# Designing a minibinder against a pentapeptide repeat protein

The surface in question is a mostly greasy patch with polar edges, made of loops and short helical stretches. The target is a pentapeptide repeat-containing protein from Ochrophyta, and the sequence below may be only one domain of it. The binder is a 65-residue minibinder that covers the patch with one helix and a three-stranded sheet.

Target: MSGAAFADGGNGGATSMANAKITTGGASTLQSGRTIAITRGVNLDRQDFSNQNLRGVAFQQSIVRDASFKNSNLFGSSFFDATLDGTDFENADMTQANVEMAQFNRANLKNAVVKEMYVSGSTLFEGVASIENSDWSDTMLRRDQTKYLCAHPTAKGTNPKTGVDTRESLMCPD

Starting binder: QMTLEEVEEEIEEIAEELEADGVMIIPANEDEEKGTIDLIVLFLKKDESGMLNVAEMVTFPAKLQ

This is the structural model for those sequences.
């Protein structure tokens, strides 16, 4: 992958325009956040990323409060250690997304496909606004996380894209 | 659709106008068959706490050649 490097402006993940370089190496050099690593100190609050194909894009360690990813393809994306308070993932495809250490307070996961996600015991689902019709298939959760989600008043319904029952996908005791 | 070089030129112009402290480029909507991509560009300004905030977001439809 010759010539694919972007200048990184610091350890906090910011890239200044003076240090940025867009390579002409094919589309793969621009995918999954390889072009820019944003880790700390970036505030993406209220930004609108709805209706986008964001497969593999990295938002790790970002502050992303009250933002929108409605209807977006987030397959294989990263929200590692992200603050997602109030963010709307309605109808999003988050299959294989990395949400380790992420915080979902007031986040909306209605109709989301949240299959095969990377979750850690530090991932906080407490306060999630809705998981109605979400599909959690093959997402490994700690027992306390499963207990919380299964007791959530919105733990019901069937995913409109996958046809999978939310409670069944969580393996809720019924 | 813009070439990547045209996008880079436009980014530099806007960053200078805004006095941006950083730029974040998010690739979206890649179409390998057509050789196109959208580049969602966030122009960032640092506040007194050192936090980078979005001053402007511009999407550039681009071609990859």
């Amino acid at each position: 992958m010759s010539g694919a490097a972007f200048a990184d402006g610091g350890n906090g993940g910011a890239t200044s325009m003076a240090n940025a370089k867009i390579t002409t190496g094919g589309a793969s050099t621009l995918q999954s956040g390889r072009t820019i690593a944003i880790t700390r100190g970036v505030n993406l609050d209220r930004q609108d990323f709805s209706n986008q194909n964001l497969r593999g894009v990295a938002f790790q360690q970002s502050i992303v409060r009250d933002a929108s990813f409605k209807n977006s393809n987030l397959f294989g994306s990263s929200f590692f250690d992200a603050t997602l308070d109030g963010t709307d993932f309605e109808n999003a495809d988050m299959t294989q997304a990395n949400v380790e250490m992420a915080q979902f307070n007031r986040a909306n996961l209605k109709n989301a496909v949240v299959k095969e996600m990377y979750v850690s015991g530090s991932t906080l689902f407490e306060g999630v606004a809705s998981i109605e019709n979400s599909d959690w298939s093959d997402t490994m959760l700690r027992r306390d996380q499963t207990k919380y989600l299964c007791a959530h008043p919105t733990a019901k319904g069937t995913n409109p894209k996958t046809g999978v029952d939310t409670r069944e996908s969580l393996m809720c005791p019924d | 659709q813009m070439t990547l070089e045209e996008v880079e030129e436009e980014i530099e112009e806007i960053a200078e106008e805004l006095e941006a402290d950083g730029v974040m480029i998010i690739p979206a909507n890649e179409d390998e068959e057509k050789g196109t991509i959208d580049l969602i560009v966030l122009f960032l300004k640092k506040d007194e706490s050192g936090m980078l905030n979005v001053a402007e977001m511009v999407t550039f439809p681009a071609k990859l050649q």

On the target, Ile22, Leu30, Ile36, Ile38, Val42, Phe49, Val57 and Phe59 supply much of the nonpolar surface. Asn43, Gln47, Gln52 and Asn53 offer hydrogen-bonding groups, while Lys21, Arg34 and Asp48 bring charge. In the starting design, the binder's Ile26 lay against the target's Phe49, Val57 and Phe59, its Asn29 bonded to Gln52 and Asn53, and its strand 3 ran along Gly41 to Asn43.

Nothing here was tested at the bench: the structures are computed, and so is every effect on binding.

## Helix 1 and the sheet

Trial 1 made four changes to the starting design: L4N and E12D in helix 1, A28E in strand 1 and I37F in strand 2. Together they were predicted to destabilize the complex severely, so the running best stayed as it was. Before the changes, Leu4 lightly touched the target's Ile22, and Ala28 sat near Gln52, Asn53 and Leu54; Glu12 and Ile37 had no lasting contact. The model found no reliable placement for the variant, so its new contacts cannot be read, nor can the loss be pinned on one change.

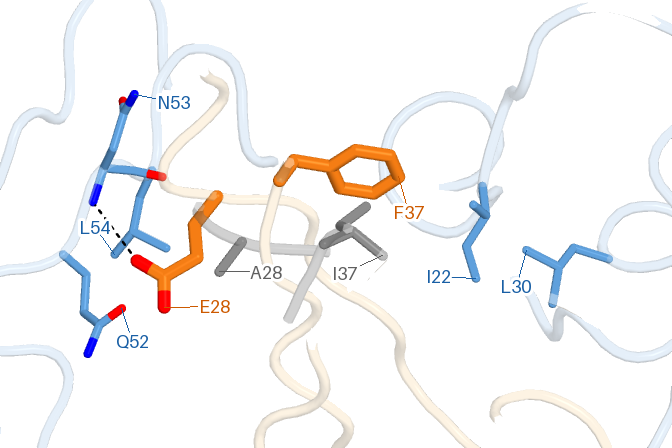
Close-up of A28E and I37F, with the old side chains gray, the new ones orange and the target's Ile22, Leu30, Gln52, Asn53 and Leu54 blue. Only one of the repeated predictions is pictured each time, with dashes for its possible hydrogen bonds; the text follows the consensus of the predictions, so the two can differ.

Trial 2 combined E12W and A15Y in helix 1 with V23F and P27Y in strand 1. The set underperformed the running best in silico and was dropped. Trp12 now lay against the target's Thr24 and Gly25, and Phe23 against Thr23, where the old residues had no steady contact. Tyr15 still reached nothing. Pro27 had brushed Asn53, Leu54 and Val57; Tyr27 grazed Asn19, Ala20, Leu30 and Asn53 instead. The binder also shifted, perhaps because three added aromatic rings and a larger Phe needed room, but the four effects cannot be separated.

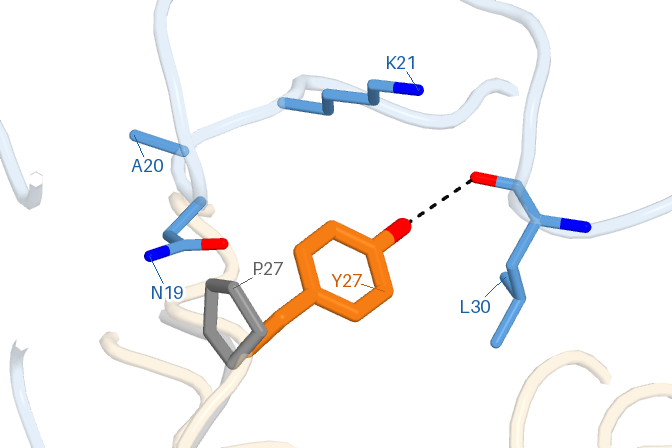
Close-up of P27Y, with the old binder laid onto the new pose and the target's Asn19, Ala20, Lys21 and Leu30 shown.

Trial 3 tested L4A in helix 1, D21M in strand 1, E30F in the loop after it and I40S in strand 2. This group ranked far lower than the running best, which was kept. Leu4 had touched the target's Ile22 and Ile40 had rested on Gln52, whereas Asp21 and Glu30 had no lasting contact. Once more no trustworthy pose emerged. Two of the changes shortened nonpolar side chains at the interface, which may have hurt, though the test does not isolate them.

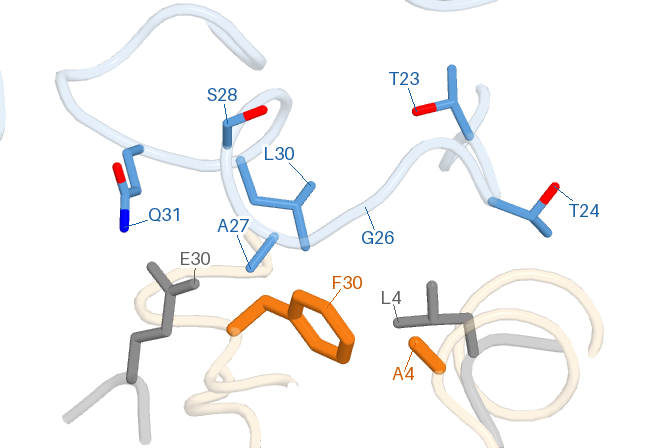
Close-up of L4A and E30F, with the variant laid onto the earlier design's pose and the target's Thr23, Thr24, Gly26, Ala27, Ser28, Leu30 and Gln31 shown.

## Strand 1 and the loops beside it

Trial 4 made a single change, M24A, in strand 1. Predicted affinity was much higher, and the variant became the running best. Met24 had only grazed the target's Ala58; Ala24 lay against Ile38. The binder shifted, Ile26 also reached Ile38, and the backbone of Val23 gained hydrogen bonds with the backbones of Arg34 and Ile36. The likely reason is size: a smaller side chain may let the strand settle closer to the target.

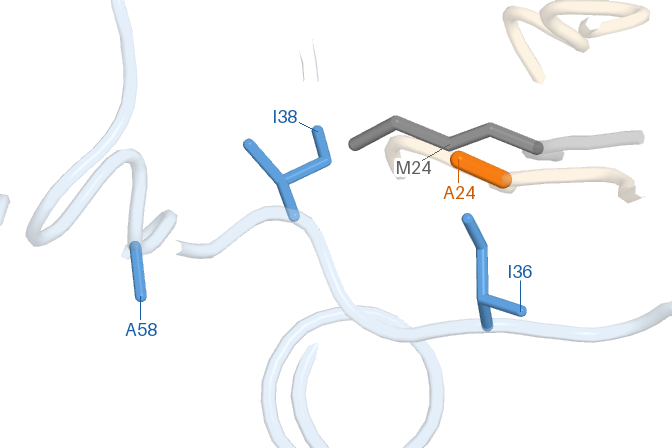
Close-up of M24A, with the target's Ile36, Ile38 and Ala58 shown.

Trial 5 tried A20V in the loop just before strand 1. It was predicted to be harmless, with no real change in rank, and was not carried forward. Both Ala20 and Val20 made only slight contact with the target's Arg34. Adding a little nonpolar bulk beside a charged residue probably offers small returns.

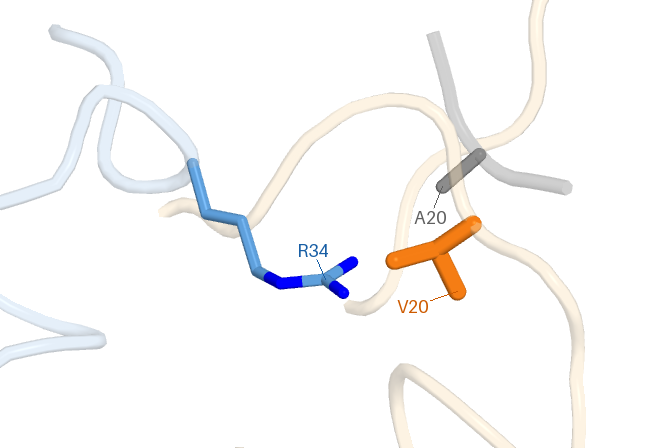
Close-up of A20V, with the target's Arg34 shown.

Trial 6 changed the loop after strand 1 with N29D. The change was predicted to be very harmful, and the running best stood. Asn29 had bonded through its side chain to the target's Gln52 and to the backbone of Asn53, and had also paired backbone to backbone with Asn53. Only that last bond survived in Asp29, and the pose shifted. Asp carries a negative charge where Asn has a neutral amide, which probably explains the lost side-chain bonds.

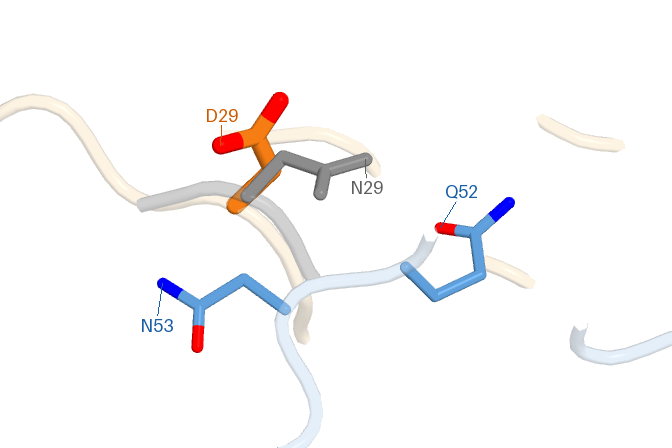
Close-up of N29D, with the target's Gln52 and Asn53 shown.

Trial 7 placed a larger residue in the middle of strand 1 with I26F. Its predicted affinity was far lower, so Ile26 was retained. Phe26 kept all of Ile26's partners on the target: Ile38, Phe49, Val57 and Phe59. The differences lay elsewhere. The pose shifted, Val23 lost its backbone bond with Arg34, and Leu44 lost its contact with Ile36, while Met57 gained one with Phe49. The bulkier ring may have pushed the strand out of its place.

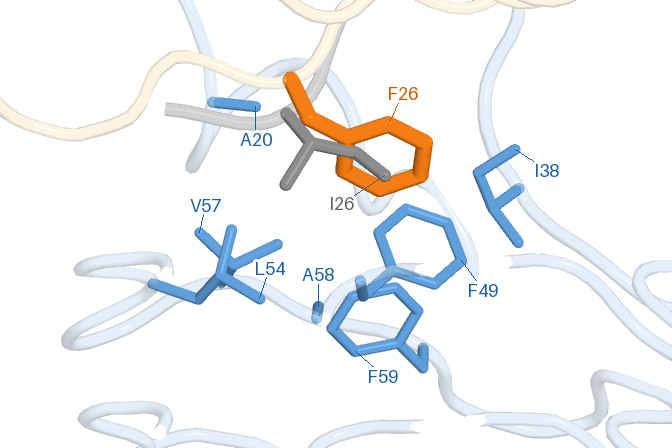
Close-up of I26F, with the target's Ala20, Ile38, Phe49, Leu54, Val57, Ala58 and Phe59 shown.

## The end of strand 3 and the sheet edges

Trial 8 made one change, A62V, near the end of strand 3. It outperformed the running best in silico and replaced it. Neither Ala62 nor Val62 had a steady contact with the target, although the pose shifted. The contacts do not explain the gain.

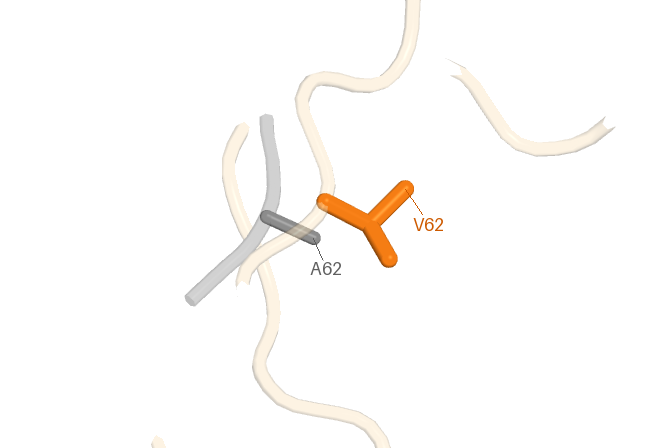
Close-up of A62V, which has no target residue close enough to be drawn.

Trial 9 brought A20V back, now with G22E in strand 1, E48D in the loop between strands 2 and 3, and M57K in strand 3. The combination was predicted to stabilize the complex, and all four changes were carried forward. Val20 again touched Arg34 lightly, and Asp48 of the binder had no steady contact. Glu22 lay against the target's Ile36, which Gly22 had only brushed. Met57 gave up its contact with Phe49, and the Lys57 side chain bonded to the backbone of the target's Asp48. With the shifted pose, Ile11 also reached Leu30. Longer side chains at 22 and 57 may have helped, but no trial separates them.

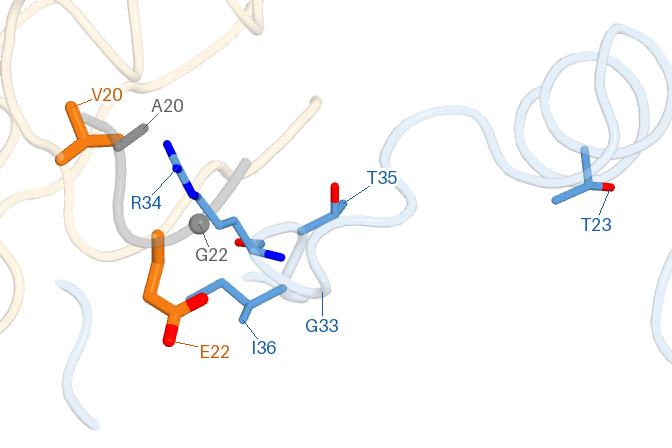
Close-up of G22E and A20V, with the target's Thr23, Gly33, Arg34, Thr35 and Ile36 shown.

Trial 10 joined E8K in helix 1, E22M in strand 1, N29D in the following loop and L52N in strand 3. The result was a far lower predicted affinity, and none of the changes was kept. Lys8 swapped Glu8's contact with the target's Thr29 for Gly26, including a side-chain bond to its backbone. Met22 stayed against Ile36. Asp29 lost the bonds to Gln52 and Asn53, and Asn52 kept its backbone bonds with Gly41 and Asn43 but lost contact with Val42. The N29D change had already done badly alone, so it probably contributed here; the other shares are unknown.

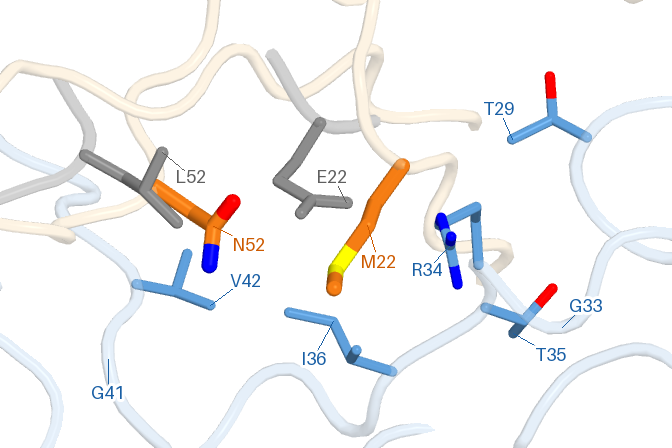
Close-up of E22M and L52N, with the target's Thr29, Gly33, Arg34, Thr35, Ile36, Gly41 and Val42 shown.

## Strands 2 and 3

Trial 11 put an aromatic residue in strand 2 with L42Y. It ranked lower than the running best and was set aside. Leu42 had only grazed the target's Ile38 and Leu44, while Tyr42 lay against Leu44, Gln47 and Phe49 and bonded to Gln47. Meanwhile Ile26 lost Val57 and Val54 lost Gln47, though Leu4 gained Lys21. The larger Tyr may have won its contacts at its neighbors' expense.

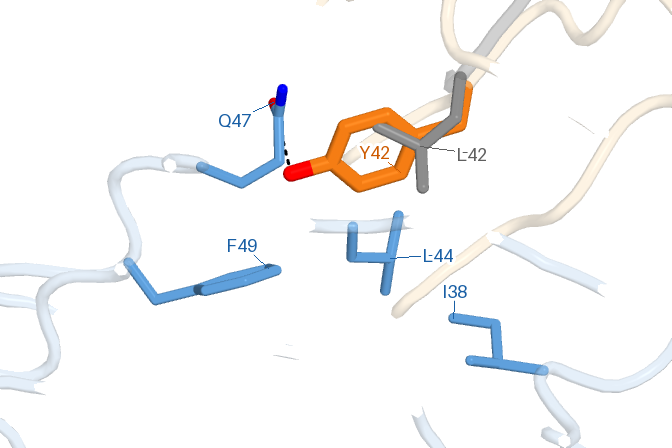
Close-up of L42Y, with the target's Ile38, Leu44, Gln47 and Phe49 shown.

Trial 12 grouped E22M in strand 1 with M51I, L52N and K57T in strand 3. The group was predicted to destabilize the complex strongly, and the running best remained. Met22 left Ile36 and just reached Val42. Ile51 made weaker contact than Met51 with the target's Gly41 and Asn43, and Asn52 again kept its backbone bonds but not its contact with Val42. Thr57 bonded to Gln47 instead of the backbone of Asp48. Putting a polar Asn opposite Val42 may have cost nonpolar contact, but the changes came together.

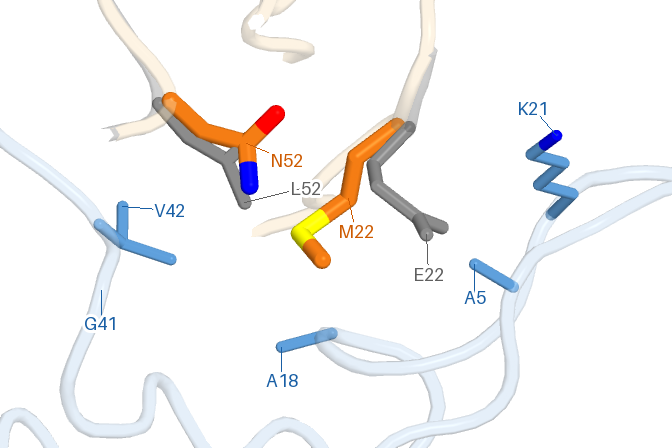
Close-up of L52N and E22M, with the old binder laid onto the new pose and the target's Ala5, Ala18, Lys21, Gly41 and Val42 shown.

Trial 13 altered I25E in strand 1, L39V and I40M in strand 2, and L64V in the final loop. Predicted affinity fell far below that of the running best, so all four were left out. Ile25 had lain against the target's Thr35; Glu25 instead bonded to Ser28, paired through its backbone with Lys21 and touched Leu30. Val39 lost Leu39's contact with Ile22, Met40 kept Phe49 and Gln52, and position 64 reached nothing either way. The backbone bond between Val23 and Ile36 also vanished. The shorter Val39 may explain the lost Ile22 contact, but not the whole result.

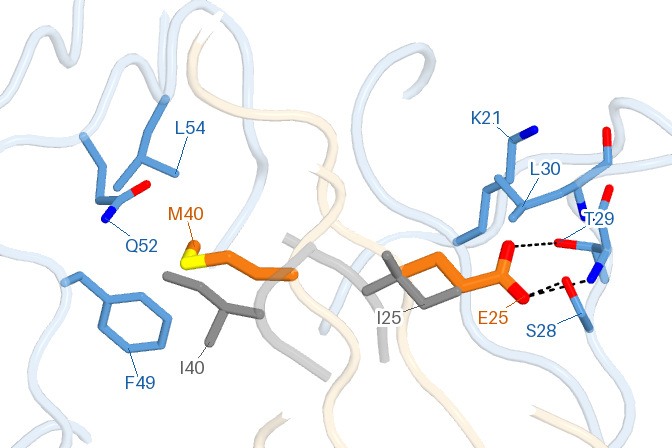
Close-up of I25E and I40M, with the target's Lys21, Ser28, Thr29, Leu30, Phe49, Gln52 and Leu54 shown.

## The helix face

Trial 14 tested E16D in helix 1. It was predicted to be neutral, and Glu16 stayed. Glu16 had lightly touched the target's Arg34, while Asp16 formed a salt bridge with it. Both residues carry the same negative charge, which may be why so little changed.

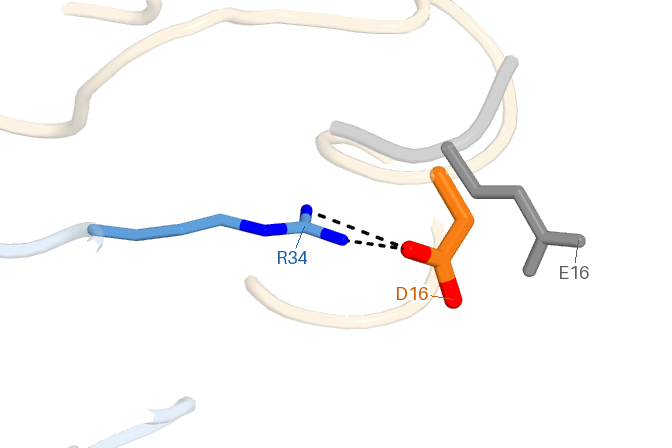
Close-up of E16D, with the target's Arg34 shown.

Trial 15 trimmed the same helix with I11V. It ranked level with the running best and was not adopted. Both Ile11 and Val11 rested on the target's Leu30, despite a shift in pose. Both are nonpolar and similar in size, a plausible reason for the tie.

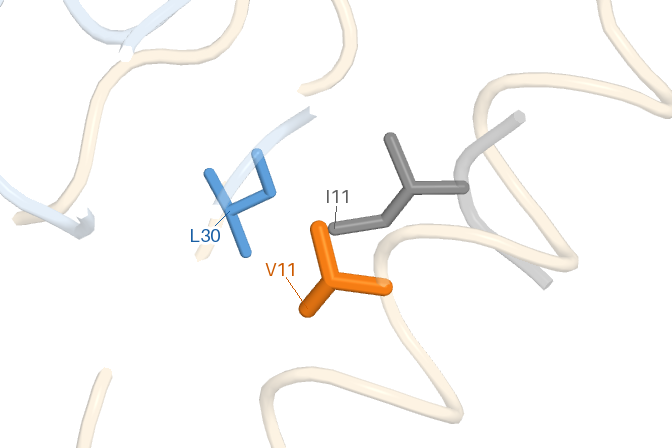
Close-up of I11V, with the target's Leu30 shown.

## Strand 1 and its nonpolar neighbors

Trial 16 changed P27K in strand 1. It was predicted to be very harmful, and Pro27 was retained. Pro27 had skimmed the target's Thr15, Asn53, Leu54 and Val57; Lys27 kept only a slight touch on Asn53. The pose shifted, and Ile11, Glu22 and Leu44 lost their contacts with Leu30, Ile36 and Ile36 respectively. A long, charged side chain probably suits this partly nonpolar spot poorly.

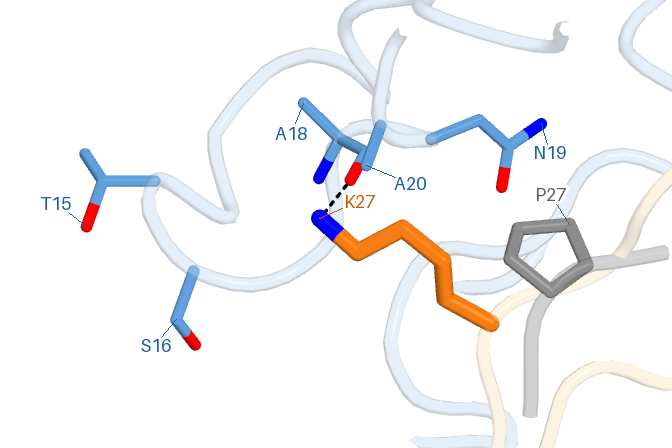
Close-up of P27K, with the target's Thr15, Ser16, Ala18, Asn19 and Ala20 shown.

Trial 17 returned to an earlier position with A24E. The variant ranked far lower, leaving the running best unchanged. Ala24 had sat lightly against the target's Ile36 and Ile38, but Glu24 only grazed Ile38. Ile11 lost Leu30, Glu22 lost Ile36 and Val23 lost its backbone bond with Ile36, while Leu4 gained Phe6. A charged group beside two isoleucines is a likely cause.

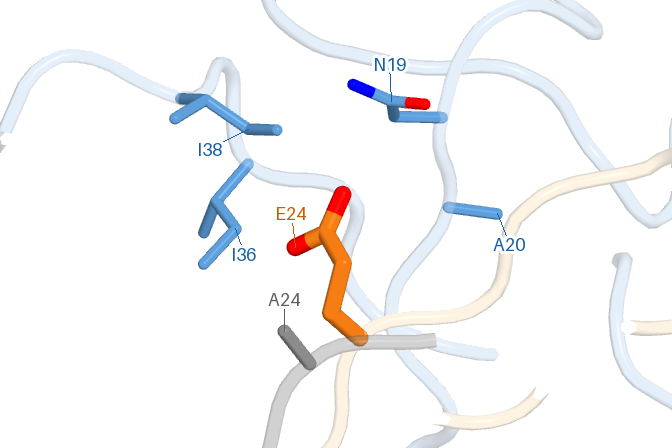
Close-up of A24E, with the target's Asn19, Ala20, Ile36 and Ile38 shown.

## The complete complex

The overall best was the design from trial 9, carrying A20V, G22E, M24A, E48D, M57K and A62V. Its predicted affinity was far higher than the starting design's.

Final binder: QMTLEEVEEEIEEIAEELEVDEVAIIPANEDEEKGTIDLIVLFLKKDDSGMLNVAEKVTFPVKLQ

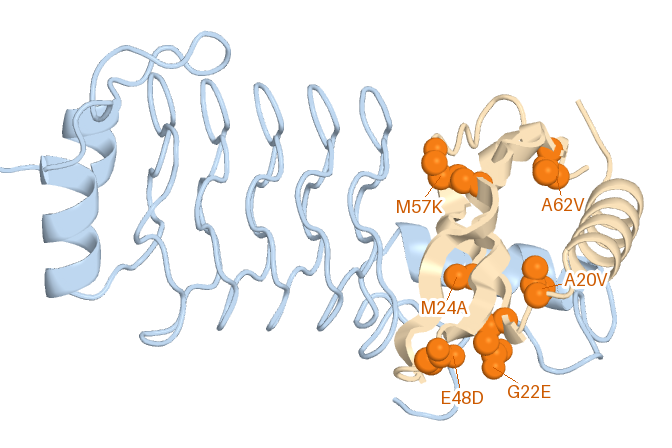
The whole final complex, with the target pale blue, the binder pale orange and the side chains that differ from the start as orange spheres.

## What this target wants from a binder

The predictions favor a close-lying strand 1. Position 24 wants a small, nonpolar residue: Ala was favored over both Met and Glu in single-change trials. Position 26 favors Ile over Phe facing Ile38, Phe49, Val57 and Phe59, and position 27 favors Pro over Lys. In the next loop, Asn29 is worth keeping for its bonds to Gln52 and Asn53; Asp was strongly disfavored.

Strand 3 appears to want nonpolar side chains at 51 and 52 against Gly41 to Asn43, though changes there were tested only in groups. Glu22 and Lys57 belong to a favored combination, and their separate value is unknown. In strand 2, Leu42 is preferred to Tyr, a reminder that extra contacts at one residue need not improve the whole.

The helix looks more forgiving: Ile or Val serves at 11 against Leu30, and Glu or Asp at 16 near Arg34. The predictions advise against added bulk at 26 and 42, and against charge at 24, 27 and 29. The benefit of Val62 remains unexplained, so it offers no general rule.